Researcher: The target is the Holliday junction resolvase RuvX from Gammaproteobacteria: MNKAQVVICFDYGTSKIGVCVGETVTGSANLLDVIDNDRFLADSLKIIFLEWRPDLCIVGEPESPSEDFKKGKKSFVNLIKTEFNLPIEYADETLSSQTVPKETSKHLLDSYSAKIIFEGWFNKK

The starting design is a 94-residue minibinder: SEEELKELEEILEEIAELYKKMRKSMNEETVKEFFKLVERIKKFFEDVGIDTEEFKDIAEAFKEVEDGEPDADKIQKVAFFLLILLMNLRRELR

In silico complex, binder last:
């Protein structure tokens, strides 16, 4: 049986982080605003987590990330675990950038990638 | 209570099915179903003692669908928000 969950998915980037909110009852996700990966990141996450109160966060796993990317993502994941006490799962990003509709607004491209990450994760259940 | 949880489960099933329909197509029937469901949710909150004025996010969601001529996108976003809100409430009642 599938467990009903509220999920937030992240497409981590060193400058910007794509975000979507999804749920496992209908398997749907909606784009959230891309957030800046800067000194206000914890405040941005707090706003998102208070509004949606997820059970689980999903973070994409790209192929062949740089060392700076790996270190930054590790810090990001640790922030979520320690400050917000939320579990993390990882999802393969291999397909995320290949299916972006041409009409997608530029400011939402990273959040659309997060939605693709959710869809890949949900469909593997 | 057991009765409250059962009503919540029925509302959750109904809004989930309605949201699936709305994503396929928005028409006069799905809009009517949505507003009837909003009234059921409001009554449920009253029955369990939830003051919707105290929870600003809930009050704002209801106001957005009541104050104007709702468009399809706004209705769908409020439906999604209500689905998540009710899932979170069920988690708290367990």
């Amino acid at each position: 049986m599938n467990k009903a969950q509220v999920v937030i998915c992240f497409d981590y980037g060193t400058s910007k982080i794509g975000v979507c909110v999804g749920e496992t009852v209908t398997g749907s996700a909606n784009l959230l605003d891309v957030i800046d990966n800067d000194r206000f990141l914890a405040d941005s996450l707090k706003i998102i987590f208070l509004e949606w109160r997820p059970d689980l966060c999903i973070v994409g796993e790209p192929e062949s990330p740089s060392e700076d990317f790996k270190k930054g993502k590790k810090s990001f994941v640790n922030l979520i675990k320690t400050e917000f006490n939320l579990p993390i799962e990882y999802a393969d990003e291999t397909l995320s950038s290949q299916t972006v509709p041409k009409e997608t607004s530029k400011h939402l491209l990273d959040s659309y990638s997060a939605k693709i990450i959710f869809e890949g994760w949900f469909n593997k259940k | 209570s057991e009765e409250e949880l059962k009503e919540l489960e029925e509302i959750l099933e109904e809004i989930a099915e309605l949201y699936k329909k709305m994503r396929k197509s928005m028409n006069e029937e799905t809009v009517k179903e949505f507003f009837k469901l909003v009234e059921r949710i409001k009554k449920f909150f009253e029955d369990v003692g939830i003051d919707t004025e105290e929870f600003k996010d809930i009050a704002e969601a209801f106001k957005e669908v009541e104050d104007g001529e709702p468009d399809a996108d706004k209705i769908q976003k409020v439906a999604f928000f209500l689905l998540i809100l009710l899932m979170n409430l069920r988690r708290e009642l367990r």

Where do they meet?

Modeller: The binder's fourth helix lies across target strand residues Val6, Val21, Glu23 and Asn30, reaching helical Trp52 and loop residues Arg53 and Asp55. Its first helix sits by the target's Thr26 loop. All structures and binding outcomes here are computed predictions, not measurements. Each step edits the parent sequence, the best design so far, and only improvements carry forward.

Researcher: Do phenylalanine in place of Tyr19, isoleucine in place of Leu83 and valine in place of Ile84 reduce the binder's hold?

Modeller: No, the predicted hold becomes firmer, and all three enter the parent sequence. Without its hydroxyl, residue 19 trades a hydrogen bond to target Asn30 for packing against Thr26. On the fourth helix, Ile83 keeps target Glu23 and adds Val25, while the smaller Val84 retains only target Trp52. Better nonpolar packing against the loop may explain the gain, though no edit is isolated.

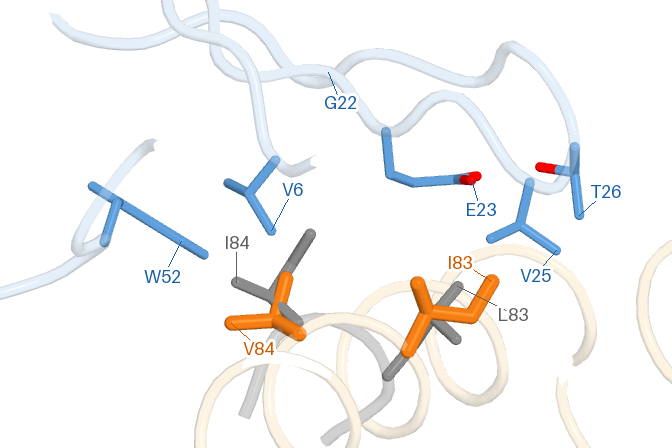
Valine in place of Ile84 and isoleucine in place of Leu83, old side chains gray and new orange, with target Val6, Glu23, Val25 and Trp52 blue. Only one of the repeated predictions is pictured each time, with dashes for its possible hydrogen bonds; a bond that most other predictions lack is treated as absent in the text.

Researcher: Should phenylalanine in place of Glu13, tyrosine in place of Ile15, glutamine in place of Phe19 and leucine in place of Arg23 go into affinity maturation?

Modeller: No, they seem to undermine predicted binding severely. The original first-helix residues meet target Met1, Val25 and Thr26. The variant cannot be placed reliably, so its contacts offer no explanation.

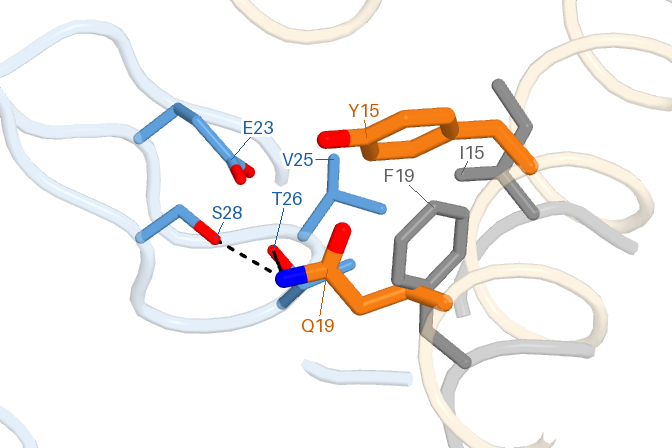
Tyrosine in place of Ile15 and glutamine in place of Phe19, with target Val25 and Thr26.

Researcher: Is the variant with lysine in place of Arg23, threonine in place of Asn27 and lysine in place of Arg91 a downgrade?

Modeller: No, it is predicted to be a lateral move, so the parent sequence stands. Lys23 still hydrogen-bonds to the target's Thr26 backbone. Lys91 keeps the bond to target Arg53's backbone and the salt bridge to Asp55, suggesting that either long, positive side chain serves. Binder loop position 27 makes no lasting contact either way.

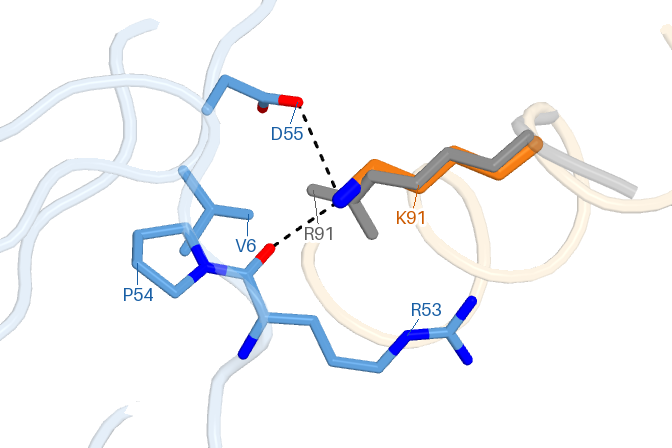
Lysine in place of Arg91, with target Arg53 and Asp55.

Researcher: Does asparagine in place of Lys77 loosen the hold?

Modeller: No, the modelled hold is firmer, and the edit is kept. Lys77, on the fourth helix, has no steady partner, and the shorter, neutral asparagine only grazes target Asn30. That hardly explains the gain.

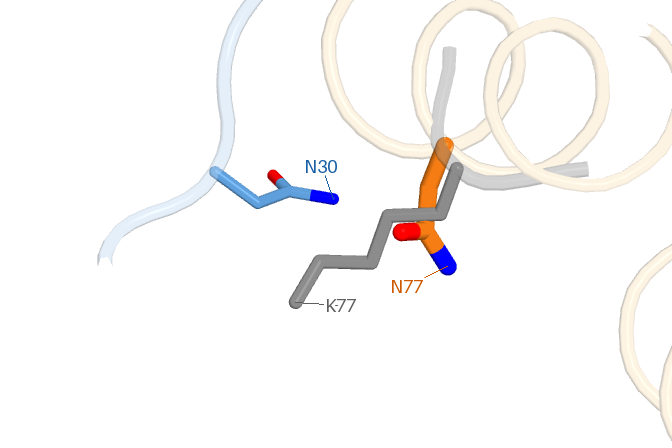
Asparagine in place of Lys77, with target Asn30.

Researcher: Should methionine in place of Phe80 go forward?

Modeller: No, it is expected to weaken binding. Methionine still lies across target Val21, Gly22, Glu23 and Asn30 and adds Ala29, but loses Ser28 and Trp52. Binder Gln76 also loses its hydrogen bond to target Thr26. A flat aromatic ring probably spans this surface better than a flexible chain.

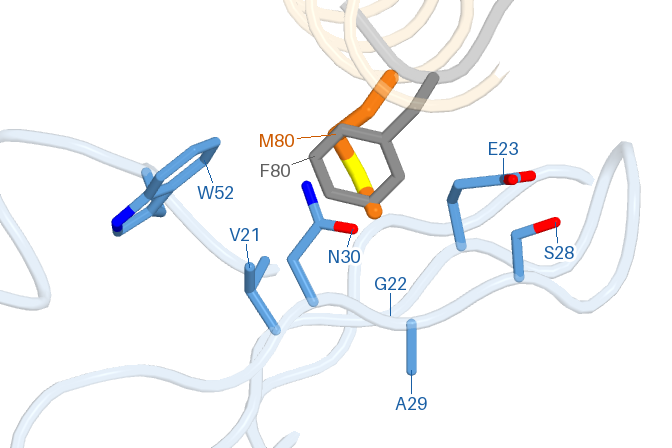
Methionine in place of Phe80, with target Val21, Ser28 and Trp52.

Researcher: Would glutamine in place of Glu9, tyrosine in place of Phe80, arginine in place of Phe81 and tyrosine in place of Arg90 be a downgrade?

Modeller: Yes, a large predicted downgrade, with no dependable bound arrangement. In the parent sequence, both phenylalanines touch target Trp52, Arg90 bonds to the target's Ala4 backbone, and Glu9 has no steady contact. Added polarity around the tryptophan may hurt, but the edits cannot be separated.

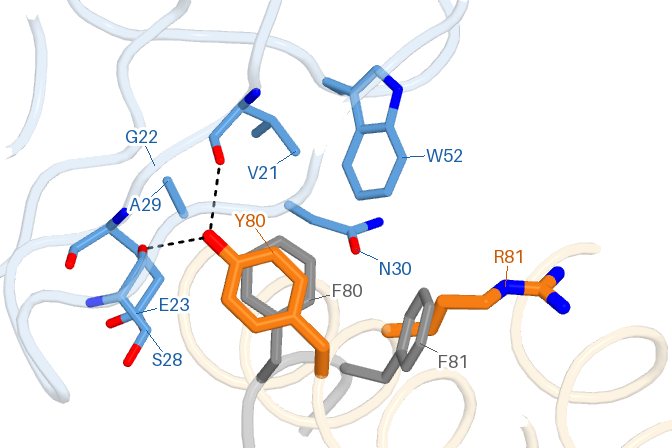
Tyrosine in place of Phe80 and arginine in place of Phe81, with target Glu23, Asn30 and Trp52.

Researcher: Do alanine in place of Leu8, arginine in place of Glu54 and lysine in place of Arg91 reduce the hold?

Modeller: Yes, the computed hold is greatly reduced. Arg54, on the binder's third helix, brings positive charge near target Arg53, suggesting repulsion. Position 8 has no steady target contact, but shrinking it may unsettle the first helix, where Ile15 and Ala16 lose target Val25. Lys91 keeps its polar contacts and is tolerated earlier, making it a less likely cause.

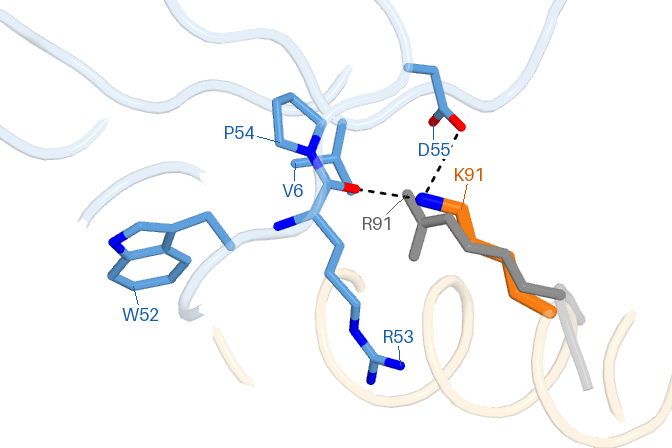
Lysine in place of Arg91, with target Trp52, Arg53 and Asp55.

Researcher: Should tyrosine in place of both Phe19 and Arg23, tryptophan in place of Phe80 and threonine in place of Met87 enter affinity maturation?

Modeller: No, predicted binding suffers badly, and no convincing complex emerges. The old residues contact the target's Thr26 loop, strand surface and Ala4 to Val6 stretch. Larger rings might crowd the interface and threonine offers less nonpolar surface, but neither explanation is established.

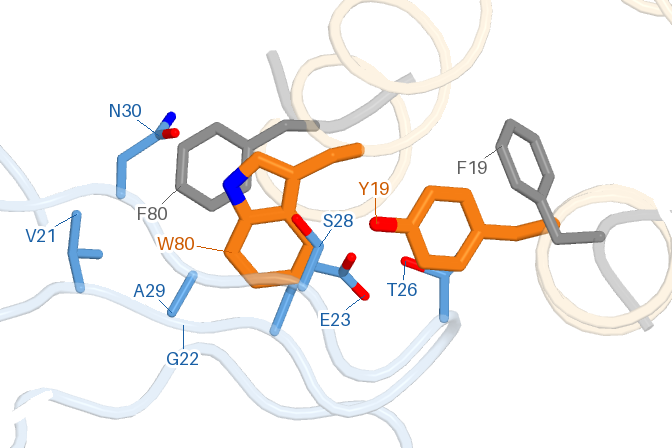
Tryptophan in place of Phe80 and tyrosine in place of Phe19, laid onto the earlier pose, with target Glu23, Thr26 and Asn30.

Researcher: Is tyrosine in place of Arg90, alone, a downgrade?

Modeller: Yes, a large one in the prediction. This fourth-helix position loses its hydrogen bond to the target's Ala4 backbone and finds no replacement, while binder Ala16 loses target Met1. Arginine's flexible reach probably delivers a donor where a rigid ring cannot. This edit could also account for much of the earlier loss involving it.

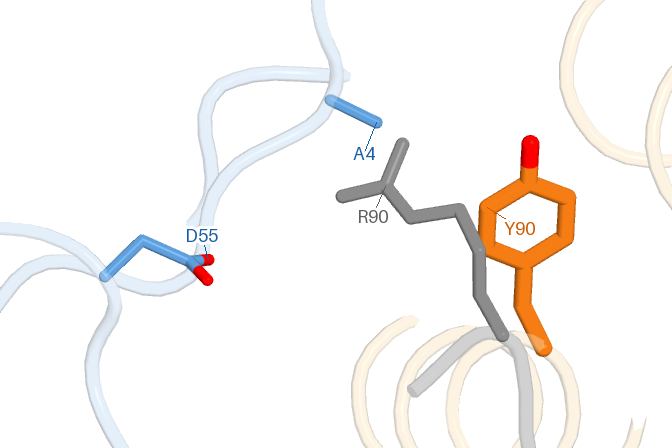
Tyrosine in place of Arg90, with target Ala4 and Asp55.

Researcher: Do lysine in place of Glu13, leucine in place of Phe19, tyrosine in place of Arg23 and alanine in place of Phe81 weaken the hold?

Modeller: Yes, the predicted hold is far weaker, and the binder's placement becomes uncertain. The replaced residues touch target Met1, Thr26 and Trp52. Removing rings from both contacting helices may cost too much packing, though no new contacts are available to confirm it.

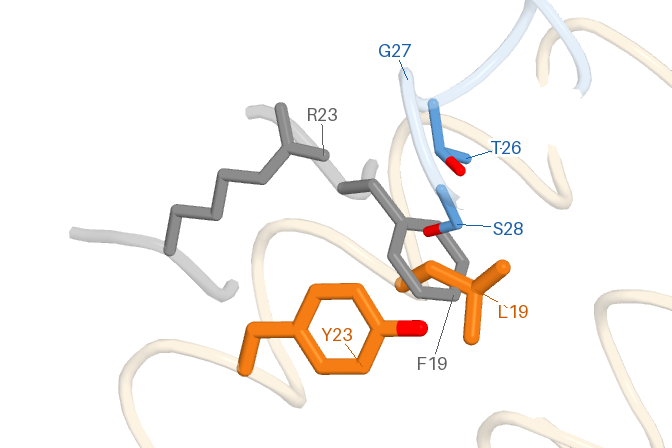
Leucine in place of Phe19 and tyrosine in place of Arg23, with target Thr26 and Ser28.

Researcher: Should proline in place of Ala72, isoleucine in place of Met87, lysine in place of Arg91 and glutamine in place of Arg94 go forward?

Modeller: Yes, they seem to boost predicted binding, and all join the parent sequence. Ile87 covers target Ala4, Gln5 and Val6 as methionine does, Lys91 preserves the polar contacts, and positions 72 and 94 remain without steady partners. Elsewhere, Phe80 gains target Ala29, Val84 reaches target Val6, and Asn88 bonds to the target's Trp52 backbone. The fourth helix may seat better, but no single edit can take the credit.

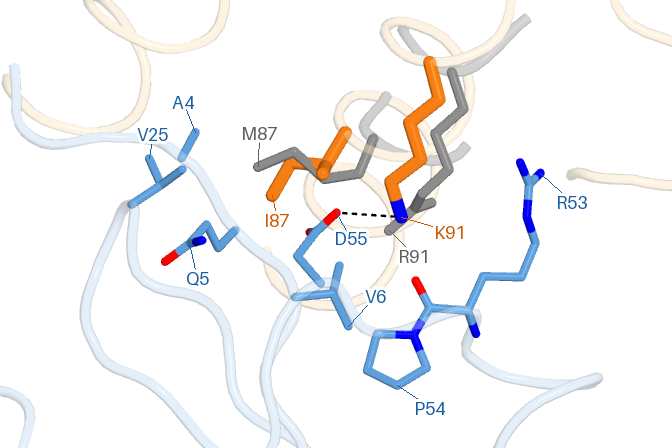
Isoleucine in place of Met87 and lysine in place of Arg91, with target Ala4, Val6, Arg53 and Asp55.

Researcher: Are threonine in place of Ile15, valine in place of Phe19 and lysine in place of Arg23 a downgrade?

Modeller: Yes, a steep modelled downgrade. Thr15 loses target Val25, although Val19 still meets target Thr26. Lys23 switches its hydrogen bond from target Thr26 to Ser28, and binder Gln76 loses both those partners. Smaller side chains probably support the loop less well, despite a new bond from binder Asn77 to target Asn30.

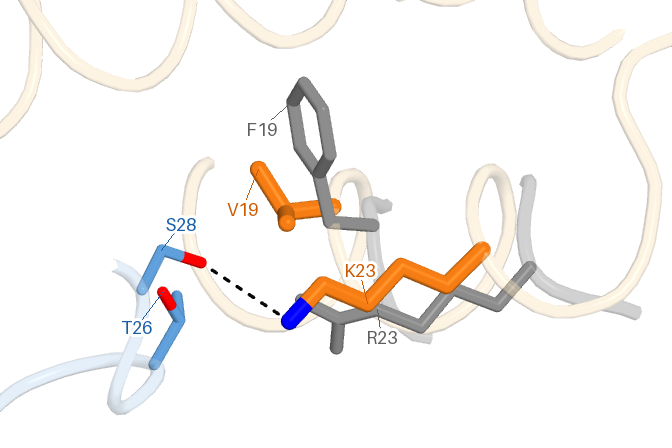
Lysine in place of Arg23 and valine in place of Phe19, with target Thr26 and Ser28 and the old binder laid onto the new pose.

Researcher: Do lysine in place of Leu12, aspartate in place of Glu13 and tyrosine in place of Arg90 reduce the hold?

Modeller: Yes, the expected hold falls sharply. Lys12 rests against target Val25, which leucine only brushes, but the shorter Asp13 scarcely reaches target Met1, and Ile15 loses target Val25. Tyr90 again forfeits the bond to target Ala4 and, given its effect alone, may be enough to explain this step.

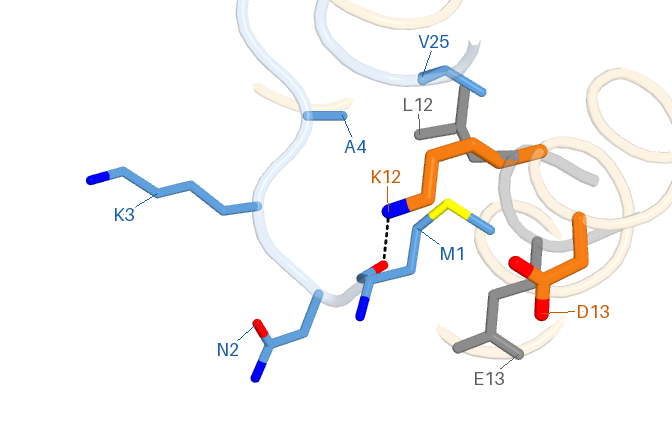
Lysine in place of Leu12 and aspartate in place of Glu13, with target Met1, Ala4 and Val25.

Researcher: Should histidine in place of Ala16, leucine in place of Phe80, serine in place of Arg90 and tyrosine in place of Lys91 go into affinity maturation?

Modeller: No, they are predicted to undermine binding greatly. Leu80 loses target Val21 and Trp52, Ser90 loses target Ala4, and Tyr91 gives up target Arg53 and the Asp55 salt bridge. New hydrogen bonds to the target backbone, from His16 to Val25 and from Tyr91 to Ala4, apparently cannot compensate.

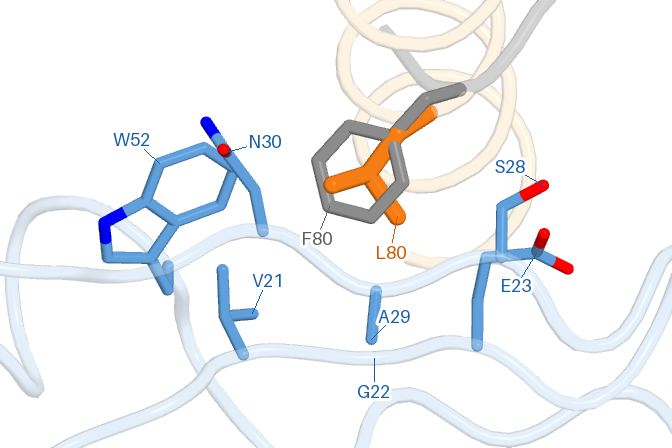
Leucine in place of Phe80, with target Val21, Glu23 and Trp52.

Researcher: Would methionine in place of Glu9, histidine in place of Leu12 and valine in place of Ala16 count as a downgrade?

Modeller: Yes, a large computed downgrade. All three originally skim the target. Met9 now has no steady contact, His12 brushes target Val25, and Val16 presses against target Val25 and Thr26. Despite some added packing elsewhere, binder Glu13, Ile15 and Arg23 lose their contacts, suggesting that extra bulk displaces the first helix.

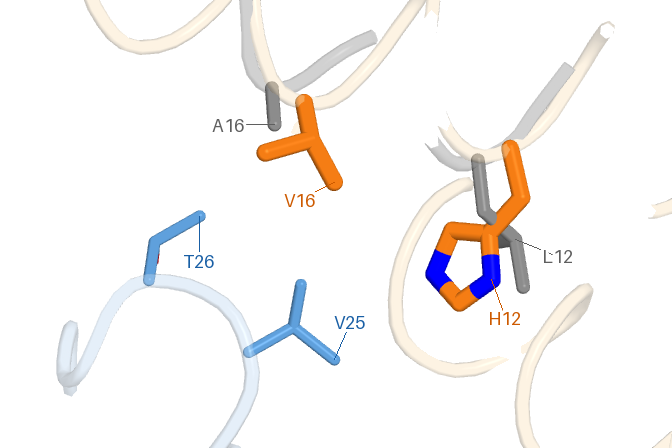
Valine in place of Ala16 and histidine in place of Leu12, with target Val25 and Thr26 and the old binder laid onto the new pose.

Researcher: Does leucine in place of Phe19, by itself, loosen the hold?

Modeller: Yes, the predicted hold is reduced. Leucine hardly reaches target Thr26. Binder Arg23 and Gln76 lose their bonds to that residue, with Gln76 turning to target Ser28, and Ile15 loses target Val25. The phenyl ring seems to provide the spacing its neighbours need.

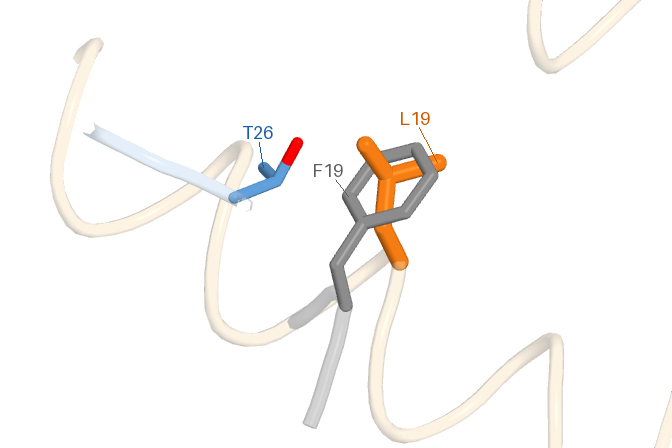
Leucine in place of Phe19, with target Thr26.

Researcher: Should tryptophan in place of Phe19, methionine in place of Gln76 and glycine in place of Glu92 go forward?

Modeller: No, modelled binding is much weaker. Trp19 touches target Ser28 as well as Thr26, but binder Ile15 and Arg23 lose their loop contacts. Met76 drops glutamine's hydrogen bond to target Thr26, and Gly92 removes a salt bridge to target Arg53. Those losses probably outweigh the larger ring's packing.

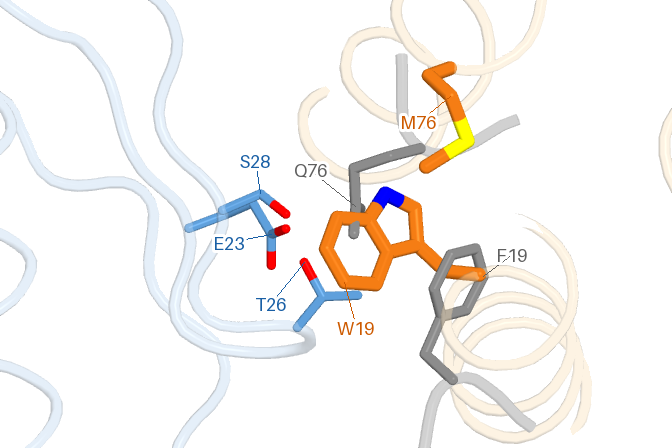
Tryptophan in place of Phe19 and methionine in place of Gln76, with target Thr26 and Ser28.

Researcher: Is arginine in place of Glu13 a downgrade?

Modeller: Yes, a predicted downgrade. Glutamate lies against target Met1, whereas arginine only grazes it. Reversing the charge near the target's positive amino terminus might also contribute, though the contacts show only reduced packing.

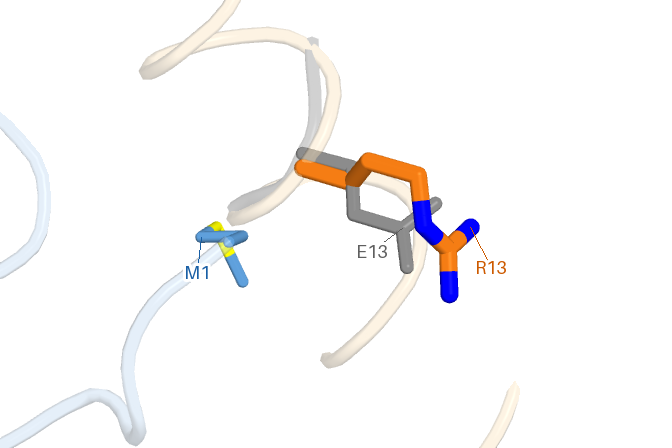
Arginine in place of Glu13, with target Met1.

Researcher: Which design is best overall?

Modeller: The one carrying Phe19, Pro72, Asn77, Ile83, Val84, Ile87, Lys91 and Gln94. It has a confidently modelled interface and is predicted to bind far better than the start: SEEELKELEEILEEIAELFKKMRKSMNEETVKEFFKLVERIKKFFEDVGIDTEEFKDIAEAFKEVEDGEPDPDKIQNVAFFLIVLLINLRKELQ

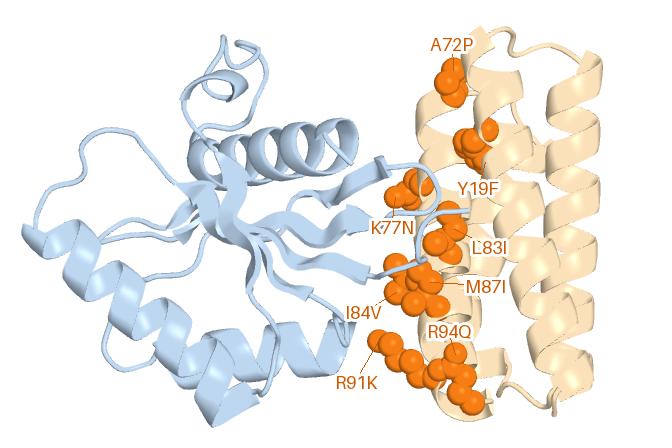
The final complex, target pale blue and binder pale orange, with side chains that differ from the start as orange spheres.

Researcher: What does this target want from a binder?

Modeller: The predictions favor a nonpolar face on the fourth helix. Phe80 spans the target's strands and Trp52, flanked by Phe81 and the branched Ile83, Val84 and Ile87, though those branched residues arrive only in combined edits.

Around that face, they favor polar side chains with reach: Arg90 for the target's Ala4 backbone, lysine or arginine at 91 for target Asp55, and Glu92 for target Arg53. Binder Gln76 and Asn88 add hydrogen bonds. On the first helix, they favor Glu13 against target Met1, Ile15 against target Val25, and Phe19 and Arg23 at target Thr26.

The clearest edits to avoid, each predicted to hurt alone, are tyrosine at 90, methionine at 80, leucine at 19 and arginine at 13. Combined edits also caution against extra bulk at binder position 16 and positive charge at binder position 54, near target Arg53.